# Reading a nanobody interface on a DUF4286 protein

A single tryptophan sits among the residues of a mostly helical site on a DUF4286 domain-containing protein from Xanthomonadaceae, the target of this nanobody. All structures and outcomes here are predicted by a model, not measured by experiment.

Target sequence: MSVVYEVNLAVDREIAVEYRDWLIAHVQEMLTLPGFTGARLMETVPDQADAAETVFCTQYELVDQAALDEYLRVHSARMRADGLSRFGDRFRSSRRVLRDLDRY

Starting nanobody: EVQLLESGGGLVQPGGSLRLSCAASGFTFRLYVMSWVRQAPGKGPEWVSAIFPLNGRTDYADSVKGRFTISRDNSKNTLYLQMNSLRAEDTAVYYCAKGYGAGNIGRLYRGQGTLVTVSS

Here is the predicted structure of the unmutated complex.
């Protein structure tokens, strides 16, 4: 059963363009990892026009939960470290795992 | 609008060489993995090679390693495939594609293709 690994990235507005360029490349690197079958890169539409943060949302499709467990065990520290080394404390992240119940 | 226009295909003898080009527009070319995909008559599509943005990493299908070289020129928004030591089984329509295709070939945007025929 496939799973979706969702990462939400709240990024200081002043670095949002640089972060987006990096994130586009980063998402494509994630797709080379075992069990990753697709991704969407999205931006959250802000409630207010002059929000201090830009929020990106990446959703990675994986073939099953076991593939995600392997990613978390073997690869995730390395993949997270690249963003941390480049951007430090100028972004915040949160994560959740989703599973399709049905599709309409 | 994303546009990919392949060129450089033709008829070549076994052992020969060809260089394919792909002119890209409608997106920020330098930020995307670019791939070559091929489709032989009567067969499904096959991923051939990819080149990554920024670091220049390349990746190849086992069937073409050592014979094909992918490259890009970001200043010209152009992707290339140098094909050497061509074999009859390399006969296919070759497509330029936006994205990494090794596990995701059906989701890639691709151009109209250029025909390569390897025949005596």
């Amino acid at each position: 059963m496939s799973v979706v690994y969702e990462v939400n990235l709240a990024v200081d507005r002043e670095i949002a363009v640089e972060y987006r360029d990096w994130l586009i490349a980063h998402v494509q690197e994630m797709l080379t990892l075992p069990g990753f079958t697709g991704a969407r890169l999205m931006e959250t539409v802000p409630d207010q026009a002059d929000a201090a943060e830009t929020v990106f949302c990446t959703q990675y499709e994986l073939v099953d939960q076991a593939a995600l467990d392997e990613y978390l065990r073997v690869h995730s520290a390395r993949m997270r470290a690249d963003g941390l080394s480049r951007f430090g404390d100028r972004f915040r992240s949160s994560r959740r795992v989703l599973r399709d119940l049905d599709r309409y | 609008e994303v546009q990919l226009l392949e060129s450089g295909g033709g008829l070549v003898q076994p052992g020969g060489s060809l260089r394919l080009s792909c002119a890209a527009s409608g997106f920020t070319f330098r930020l995307y993995v670019m791939s070559w995909v091929r489709q032989a008559p009567g067969k499904g599509p096959e991923w051939v090679s990819a080149i990554f943005p920024l670091n220049g990493r390349t990746d190849y299908a086992d069937s073409v390693k050592g014979r094909f070289t992918i490259s890009r020129d970001n200043s010209k928004n152009t992707l290339y495939l140098q094909m050497n030591s061509l074999r009859a089984e390399d006969t296919a329509v070759y497509y330029c594609a936006k994205g990494y295709g090794a596990g995701n070939i059906g989701r890639l945007y691709r151009g109209q293709g250029t025909l390569v025929t390897v025949s005596s």

Numbering runs sequentially along each chain, following no antibody scheme. Each mutant is made from and compared with the baseline, the best design so far.

## Y32F+N55S

Binder Tyr32, in CDR1, rests against target Ile24, while Asn55, in CDR2, grazes target Glu29. What do phenylalanine and serine do in their places?

By the model, this mutant is more likely to bind, and it becomes the baseline. Phe32 contacts target Gln28 as well as Ile24, while Ser55 still only grazes Glu29. Neither replacement can be credited alone.

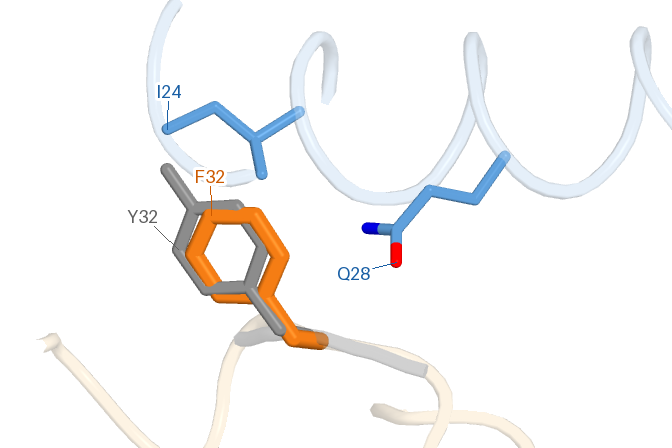
Y32F beside target Ile24 and Gln28, with the old side chain gray, the new one orange and target residues blue. The close-ups each come from a single predicted structure, whose polar contacts are dashed; the discussion ignores those that don't recur across predictions.

## F32Y+G103K

Binder Phe32 touches target Ile24 and Gln28, while Gly103, in CDR3, has no lasting contact. What if tyrosine returns and the glycine becomes lysine?

The model finds binding more likely, and both replacements are kept. Tyr32 touches only Ile24, but Lys103 leans on target Leu31 and hydrogen-bonds to the backbone of target Leu31, Leu33 and Phe36. Its amino group plausibly suits carbonyls exposed where the helix ends.

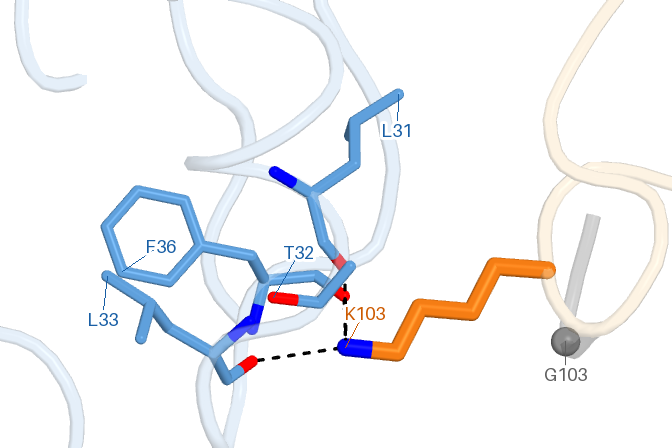
G103K near target Leu31, Thr32, Leu33 and Phe36, with the old binder laid onto the new pose.

## F52L

In CDR2, binder Phe52 lies against target Glu29 and Thr32. How does a smaller leucine fare?

It makes binding more likely in the model and is carried forward. Leu52 keeps both contacts, while binder Tyr32, Pro53 and Leu54 gain target Gln28, Glu29 and Trp22, respectively. Binder Arg57 loses its salt bridge to Glu29. Less bulk may let the loop settle closer.

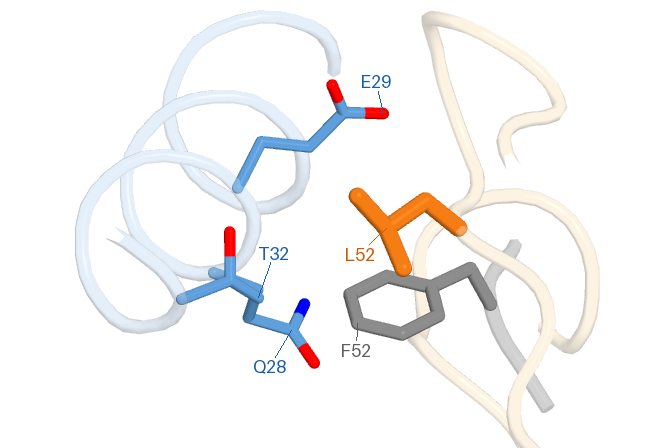
F52L with target Gln28, Glu29 and Thr32.

## K103M

Binder Lys103 bonds to the target backbone at the helix end and now rests on target Thr32. What happens with methionine?

This mutant is less likely to bind, by the model, so lysine stays. Met103 holds no stable contact, probably because it has similar reach but no hydrogen-bond donor in its side chain.

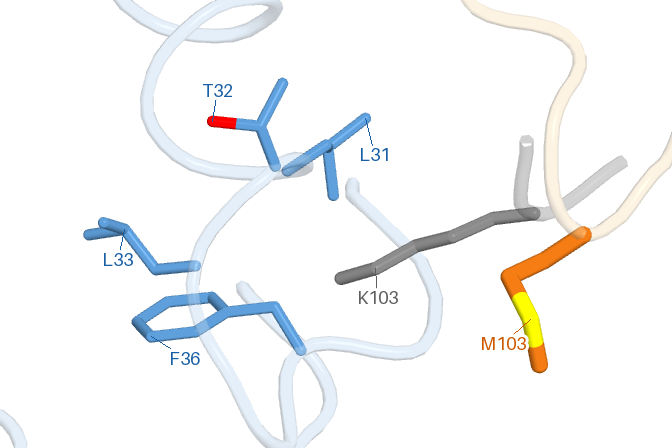
K103M with target Leu31, Thr32, Leu33 and Phe36.

## V33N+S55Y

Binder Val33, in CDR1, meets target Gln28 through packing and a backbone hydrogen bond, and binder Ser55 now hydrogen-bonds to target Glu29. What follows from asparagine and tyrosine here?

Predicted binding becomes far less likely, and the pair is dropped. The model cannot place this nanobody reliably, so contacts offer no explanation.

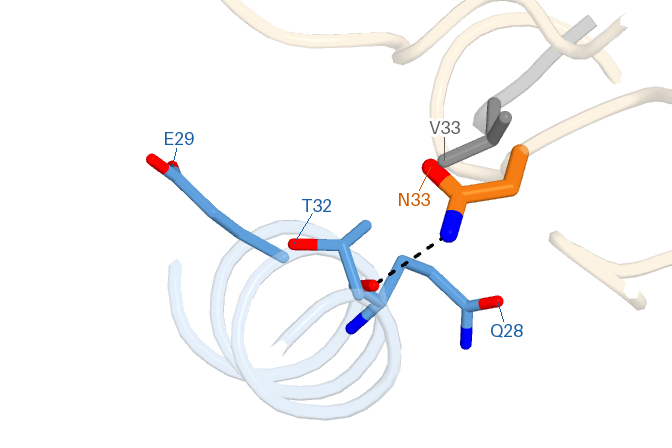
V33N with target Gln28, Glu29 and Thr32.

## K103V

Binder Lys103 reaches the backbone of target Leu31, Leu33 and Phe36. How does a short, branched valine compare?

The model rates it far less likely to bind, and the baseline stands. Val103 merely brushes target Leu31 and Phe36, and binder Ser55 loses a hydrogen bond to target Glu29. Valine presumably lacks both the length and the polar tip needed.

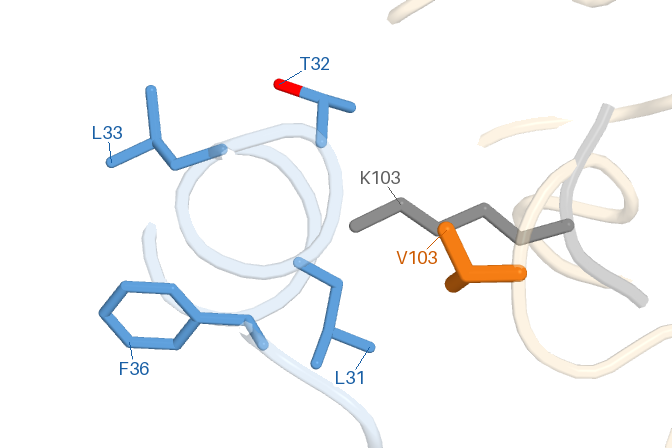
K103V with target Leu31, Thr32, Leu33 and Phe36.

## V33L+P53R

Binder Val33 sits on target Gln28, and Pro53, in CDR2, on target Ala25 and Glu29. What comes of leucine and arginine, respectively?

Together they make binding far less likely, by the model, and neither is kept. No dependable pose emerges. Crowding against the helix is conceivable, but either replacement could be responsible.

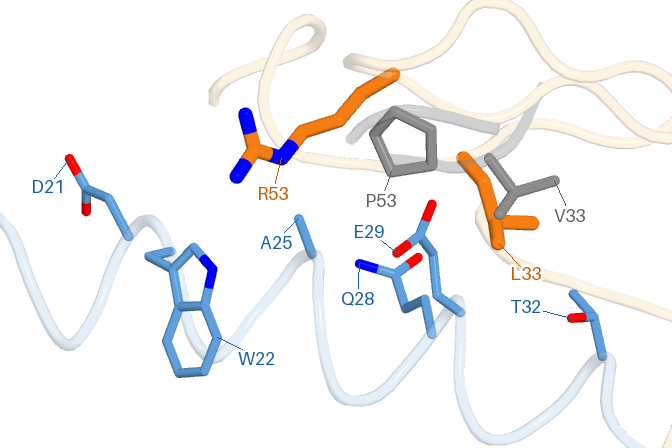
V33L+P53R with target Asp21, Trp22, Ala25, Gln28, Glu29 and Thr32.

## S55K

Binder Ser55 hydrogen-bonds to the acidic target Glu29. What does a positively charged lysine do there?

The mutant is far less likely to bind in the model, so serine remains. Its position on the target is uncertain, leaving no contacts to interpret. Small size may matter more here than complementary charge.

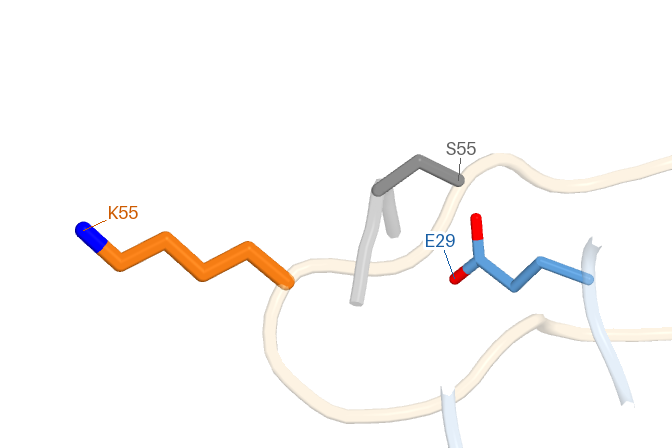
S55K near target Glu29, with the mutant laid onto the earlier design's pose.

## L54H

Binder Leu54, in CDR2, nestles among target Trp22, Ala25, His26 and Glu29, with a backbone hydrogen bond to the last. How does histidine fare?

By the model, binding is far less likely, and leucine is retained. His54 touches only Ala25. Binder Pro53 and Ser55 lose their hold on Glu29, although binder Tyr100 gains target Leu31. A polar ring seems to fit this patch poorly, unsettling its neighbors.

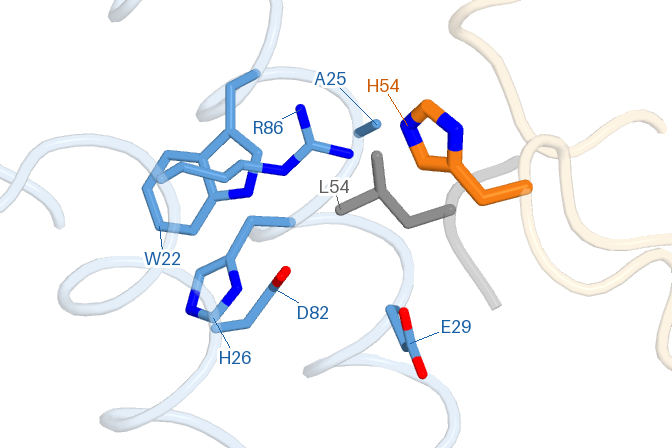
L54H with target Trp22, Ala25, His26, Glu29, Asp82 and Arg86.

## V33Q

Binder Val33 both packs against and hydrogen-bonds to target Gln28. What changes with glutamine?

The model judges this mutant far less likely to bind, and it is set aside. The backbone bond survives, but the packing goes, as does that of binder Pro53 on target Glu29 and binder Lys103 on target Thr32. A compact nonpolar side chain here probably helps seat the other loops.

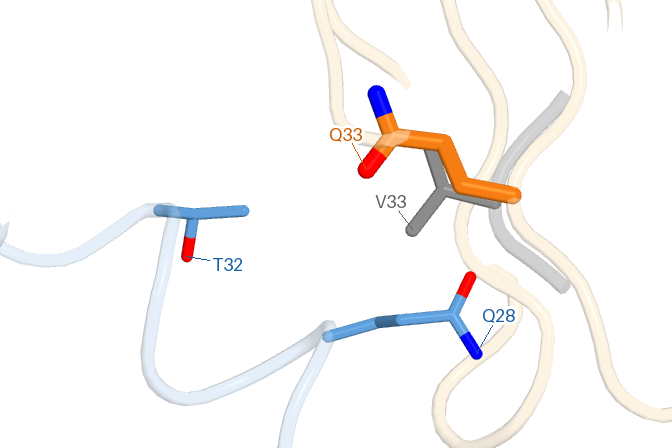
V33Q with target Gln28 and Thr32.

## Y100Q

In CDR3, binder Tyr100 lies against target Thr32. What is the effect of glutamine here?

Binding is less likely, the model predicts, so tyrosine stays. Gln100 scarcely reaches Thr32, and binder Lys103 stops packing there too. The ring likely offers a broad surface that glutamine cannot.

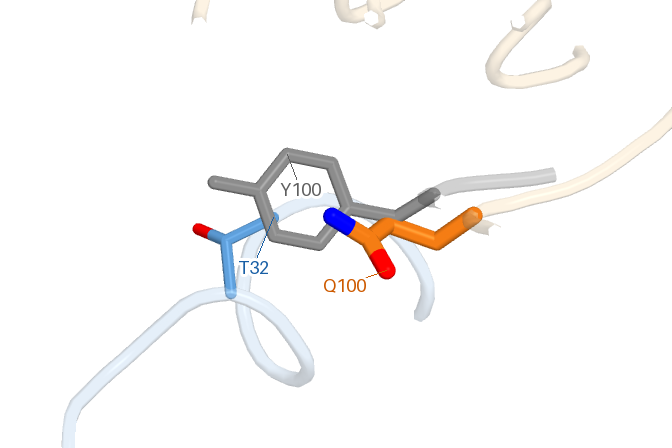
Y100Q with target Thr32.

## R30E+Y100F

Binder Arg30, in CDR1, forms a salt bridge with target Asp21, while binder Tyr100 contacts target Thr32. What if the first reverses its charge and the second sheds its hydroxyl?

The resulting mutant is less likely to bind, by the model, and is not kept. Phe100 still rests on Thr32, but Glu30 has no steady partner. The lost salt bridge is the likelier cause, though neither replacement is tested alone.

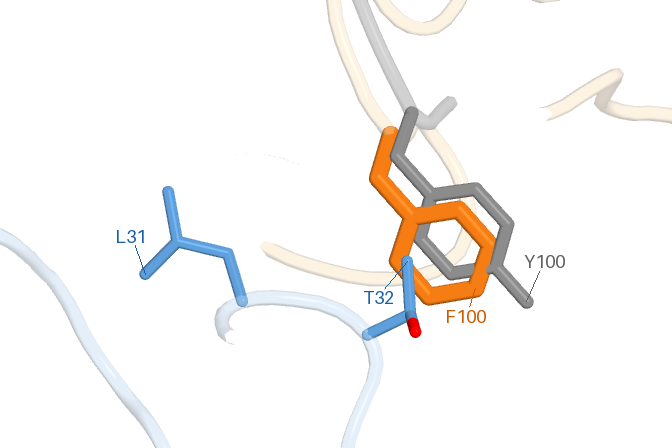
Y100F with target Leu31 and Thr32.

## G56R

Binder Gly56, in CDR2, only skims target Glu29. What does arginine bring?

It leaves the nanobody far less likely to bind in the model, and glycine stays. Arg56 also only skims Glu29, while binder Lys103 loses its packing on target Thr32. These contacts hardly explain so large an effect; the loop may need a backbone shape that favors glycine.

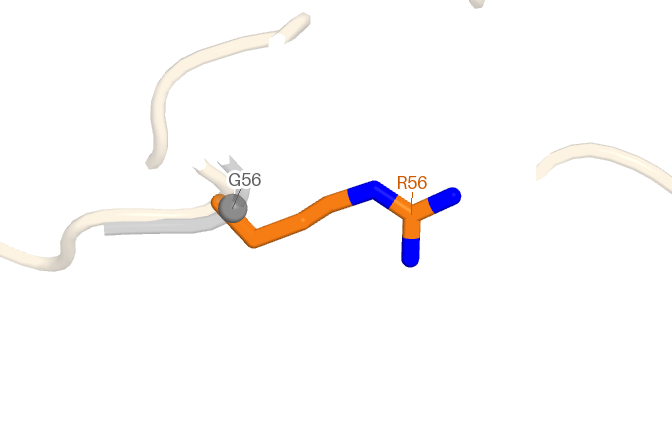
G56R, with no target residue close enough to be drawn.

## K103F

Binder Lys103 hydrogen-bonds to the target backbone beside two leucines and a phenylalanine. How does an aromatic ring do in its place?

The prediction is that binding is far less likely, leaving the baseline unchanged. Phe103 makes only glancing contact with target Leu31, Thr32, Leu33 and Phe36. This spot apparently rewards backbone hydrogen bonds more than nonpolar bulk.

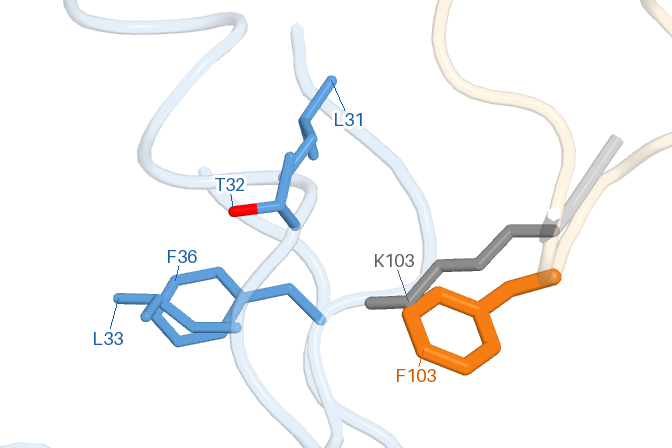
K103F with target Leu31, Thr32, Leu33 and Phe36.

## L31N+Y100A

The binder's own Leu31, in CDR1, touches target Asp21 and Ile24 and makes a backbone hydrogen bond to target Gln28. Binder Tyr100 covers target Thr32. What happens with asparagine and alanine?

This pair is far less likely to bind, by the model, and is discarded. Asn31 contacts only target Ala25, and Ala100 hardly meets Thr32. Binder Val33 loses its bond to Gln28, and binder Lys103 its packing on Thr32. Lost nonpolar surface at either position may contribute.

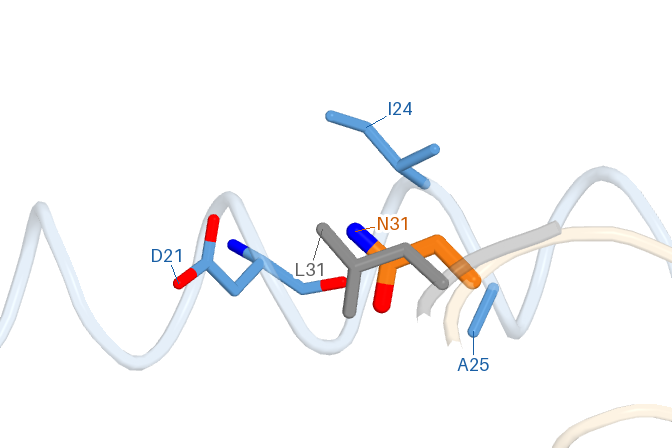
L31N with target Asp21, Ile24 and Ala25.

## V33I

Binder Val33 holds target Gln28 by packing and a backbone hydrogen bond. What does isoleucine, one carbon larger, do?

The model makes this mutant more likely to bind, and it becomes the baseline. Ile33 has the same contacts, so they do not explain the gain. It may fill the space better while keeping valine's branching near the backbone.

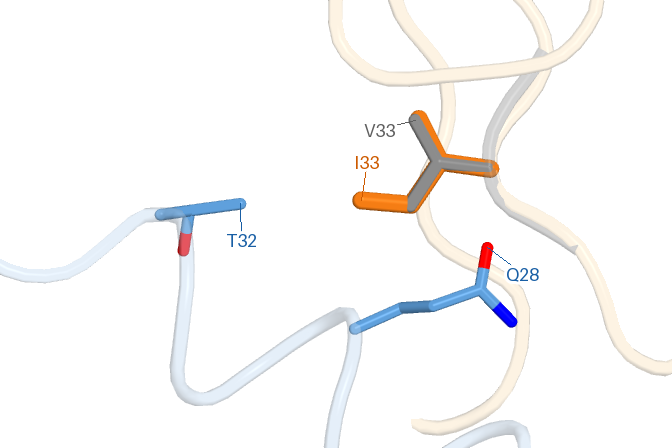
V33I with target Gln28 and Thr32.

## L54Y+K103G

Binder Leu54 contacts target Trp22, Ala25, His26 and Glu29, and binder Lys103 bonds to the helix end. How do tyrosine and glycine compare?

Modelled binding is far less likely, so neither is adopted. Tyr54 keeps only Trp22 and Ala25, and Gly103 has no lasting contact. Binder Leu52 leaves target Thr32, while binder Pro53 loses its packing and binder Ser55 its backbone bond with Glu29. Both loops probably suffer.

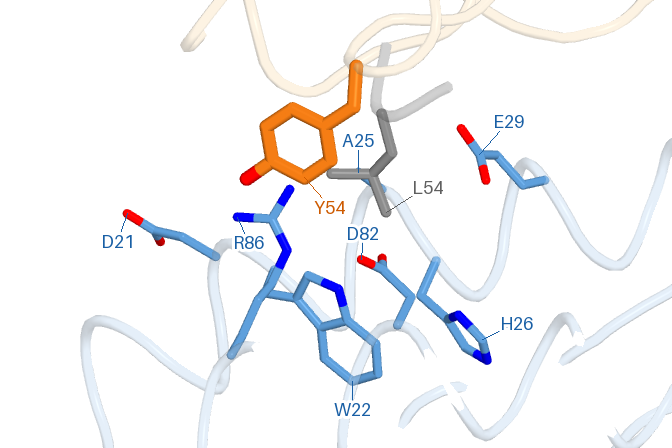
L54Y with target Asp21, Trp22, Ala25, His26, Glu29, Asp82 and Arg86.

## I33F+R57K

Binder Ile33 sits on target Gln28, and Arg57, in CDR2, now hydrogen-bonds to target Thr32. What results from phenylalanine and lysine?

By the model, the mutant is far less likely to bind, and the baseline holds. Phe33 keeps Gln28 and adds Thr32, but Lys57 finds no stable partner. Binder Leu52, Pro53 and Leu54 lose target Thr32, Glu29 and Trp22, respectively. The ring may displace CDR2, though losing arginine could also matter.

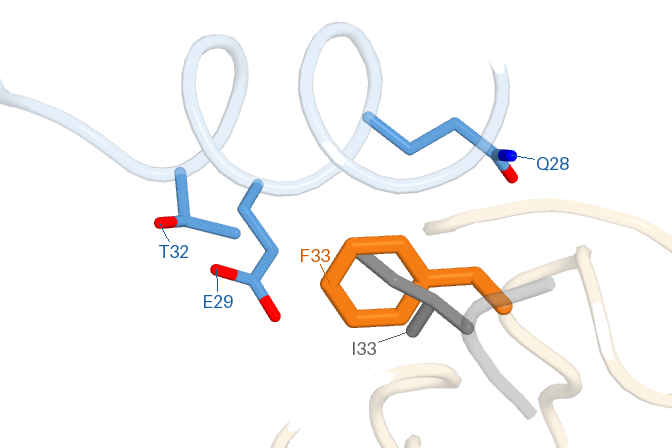
I33F with target Gln28, Glu29 and Thr32.

## What this target wants from a binder

The best design carries V33I+F52L+N55S+G103K. By the model, it is far more likely to bind than the starting nanobody, and its interface is predicted with confidence.

Final nanobody: EVQLLESGGGLVQPGGSLRLSCAASGFTFRLYIMSWVRQAPGKGPEWVSAILPLSGRTDYADSVKGRFTISRDNSKNTLYLQMNSLRAEDTAVYYCAKGYGAKNIGRLYRGQGTLVTVSS

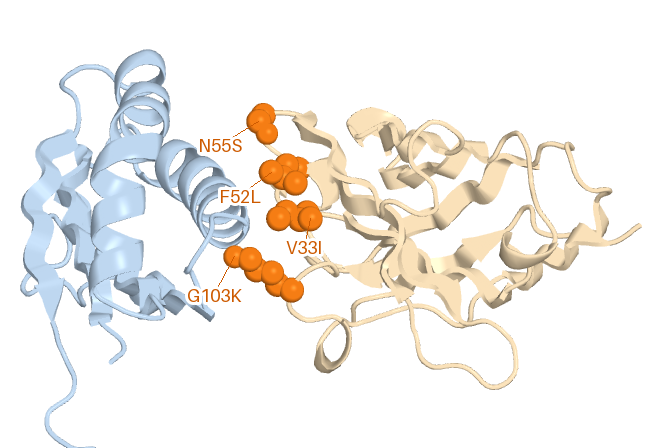
The whole final complex, with the target pale blue, the binder pale orange and side chains that differ from the start as orange spheres.

The predictions favor a binder that follows the target helix from Asp21 to Thr32. In CDR1, that means Arg30 opposite target Asp21, Leu31 and Tyr32 against target Ile24, and a compact, branched, nonpolar residue at position 33 on target Gln28, with isoleucine preferred to valine.

In CDR2, they favor Leu52 and Pro53 against the helix, Leu54 beside target Trp22, and small Ser55 and Gly56 near target Glu29. In CDR3, they favor an aromatic ring at position 100 on target Thr32, and Lys103 donating hydrogen bonds to the target backbone at the helix end.

The predictions argue against glutamine at binder position 33 or 100, histidine at 54, long basic side chains at 55 or 56, and nonpolar ones at 103. Charge reversal at 30 and the replacements tried at 31, 53 and 57 also look unfavorable, though that evidence comes only from paired changes.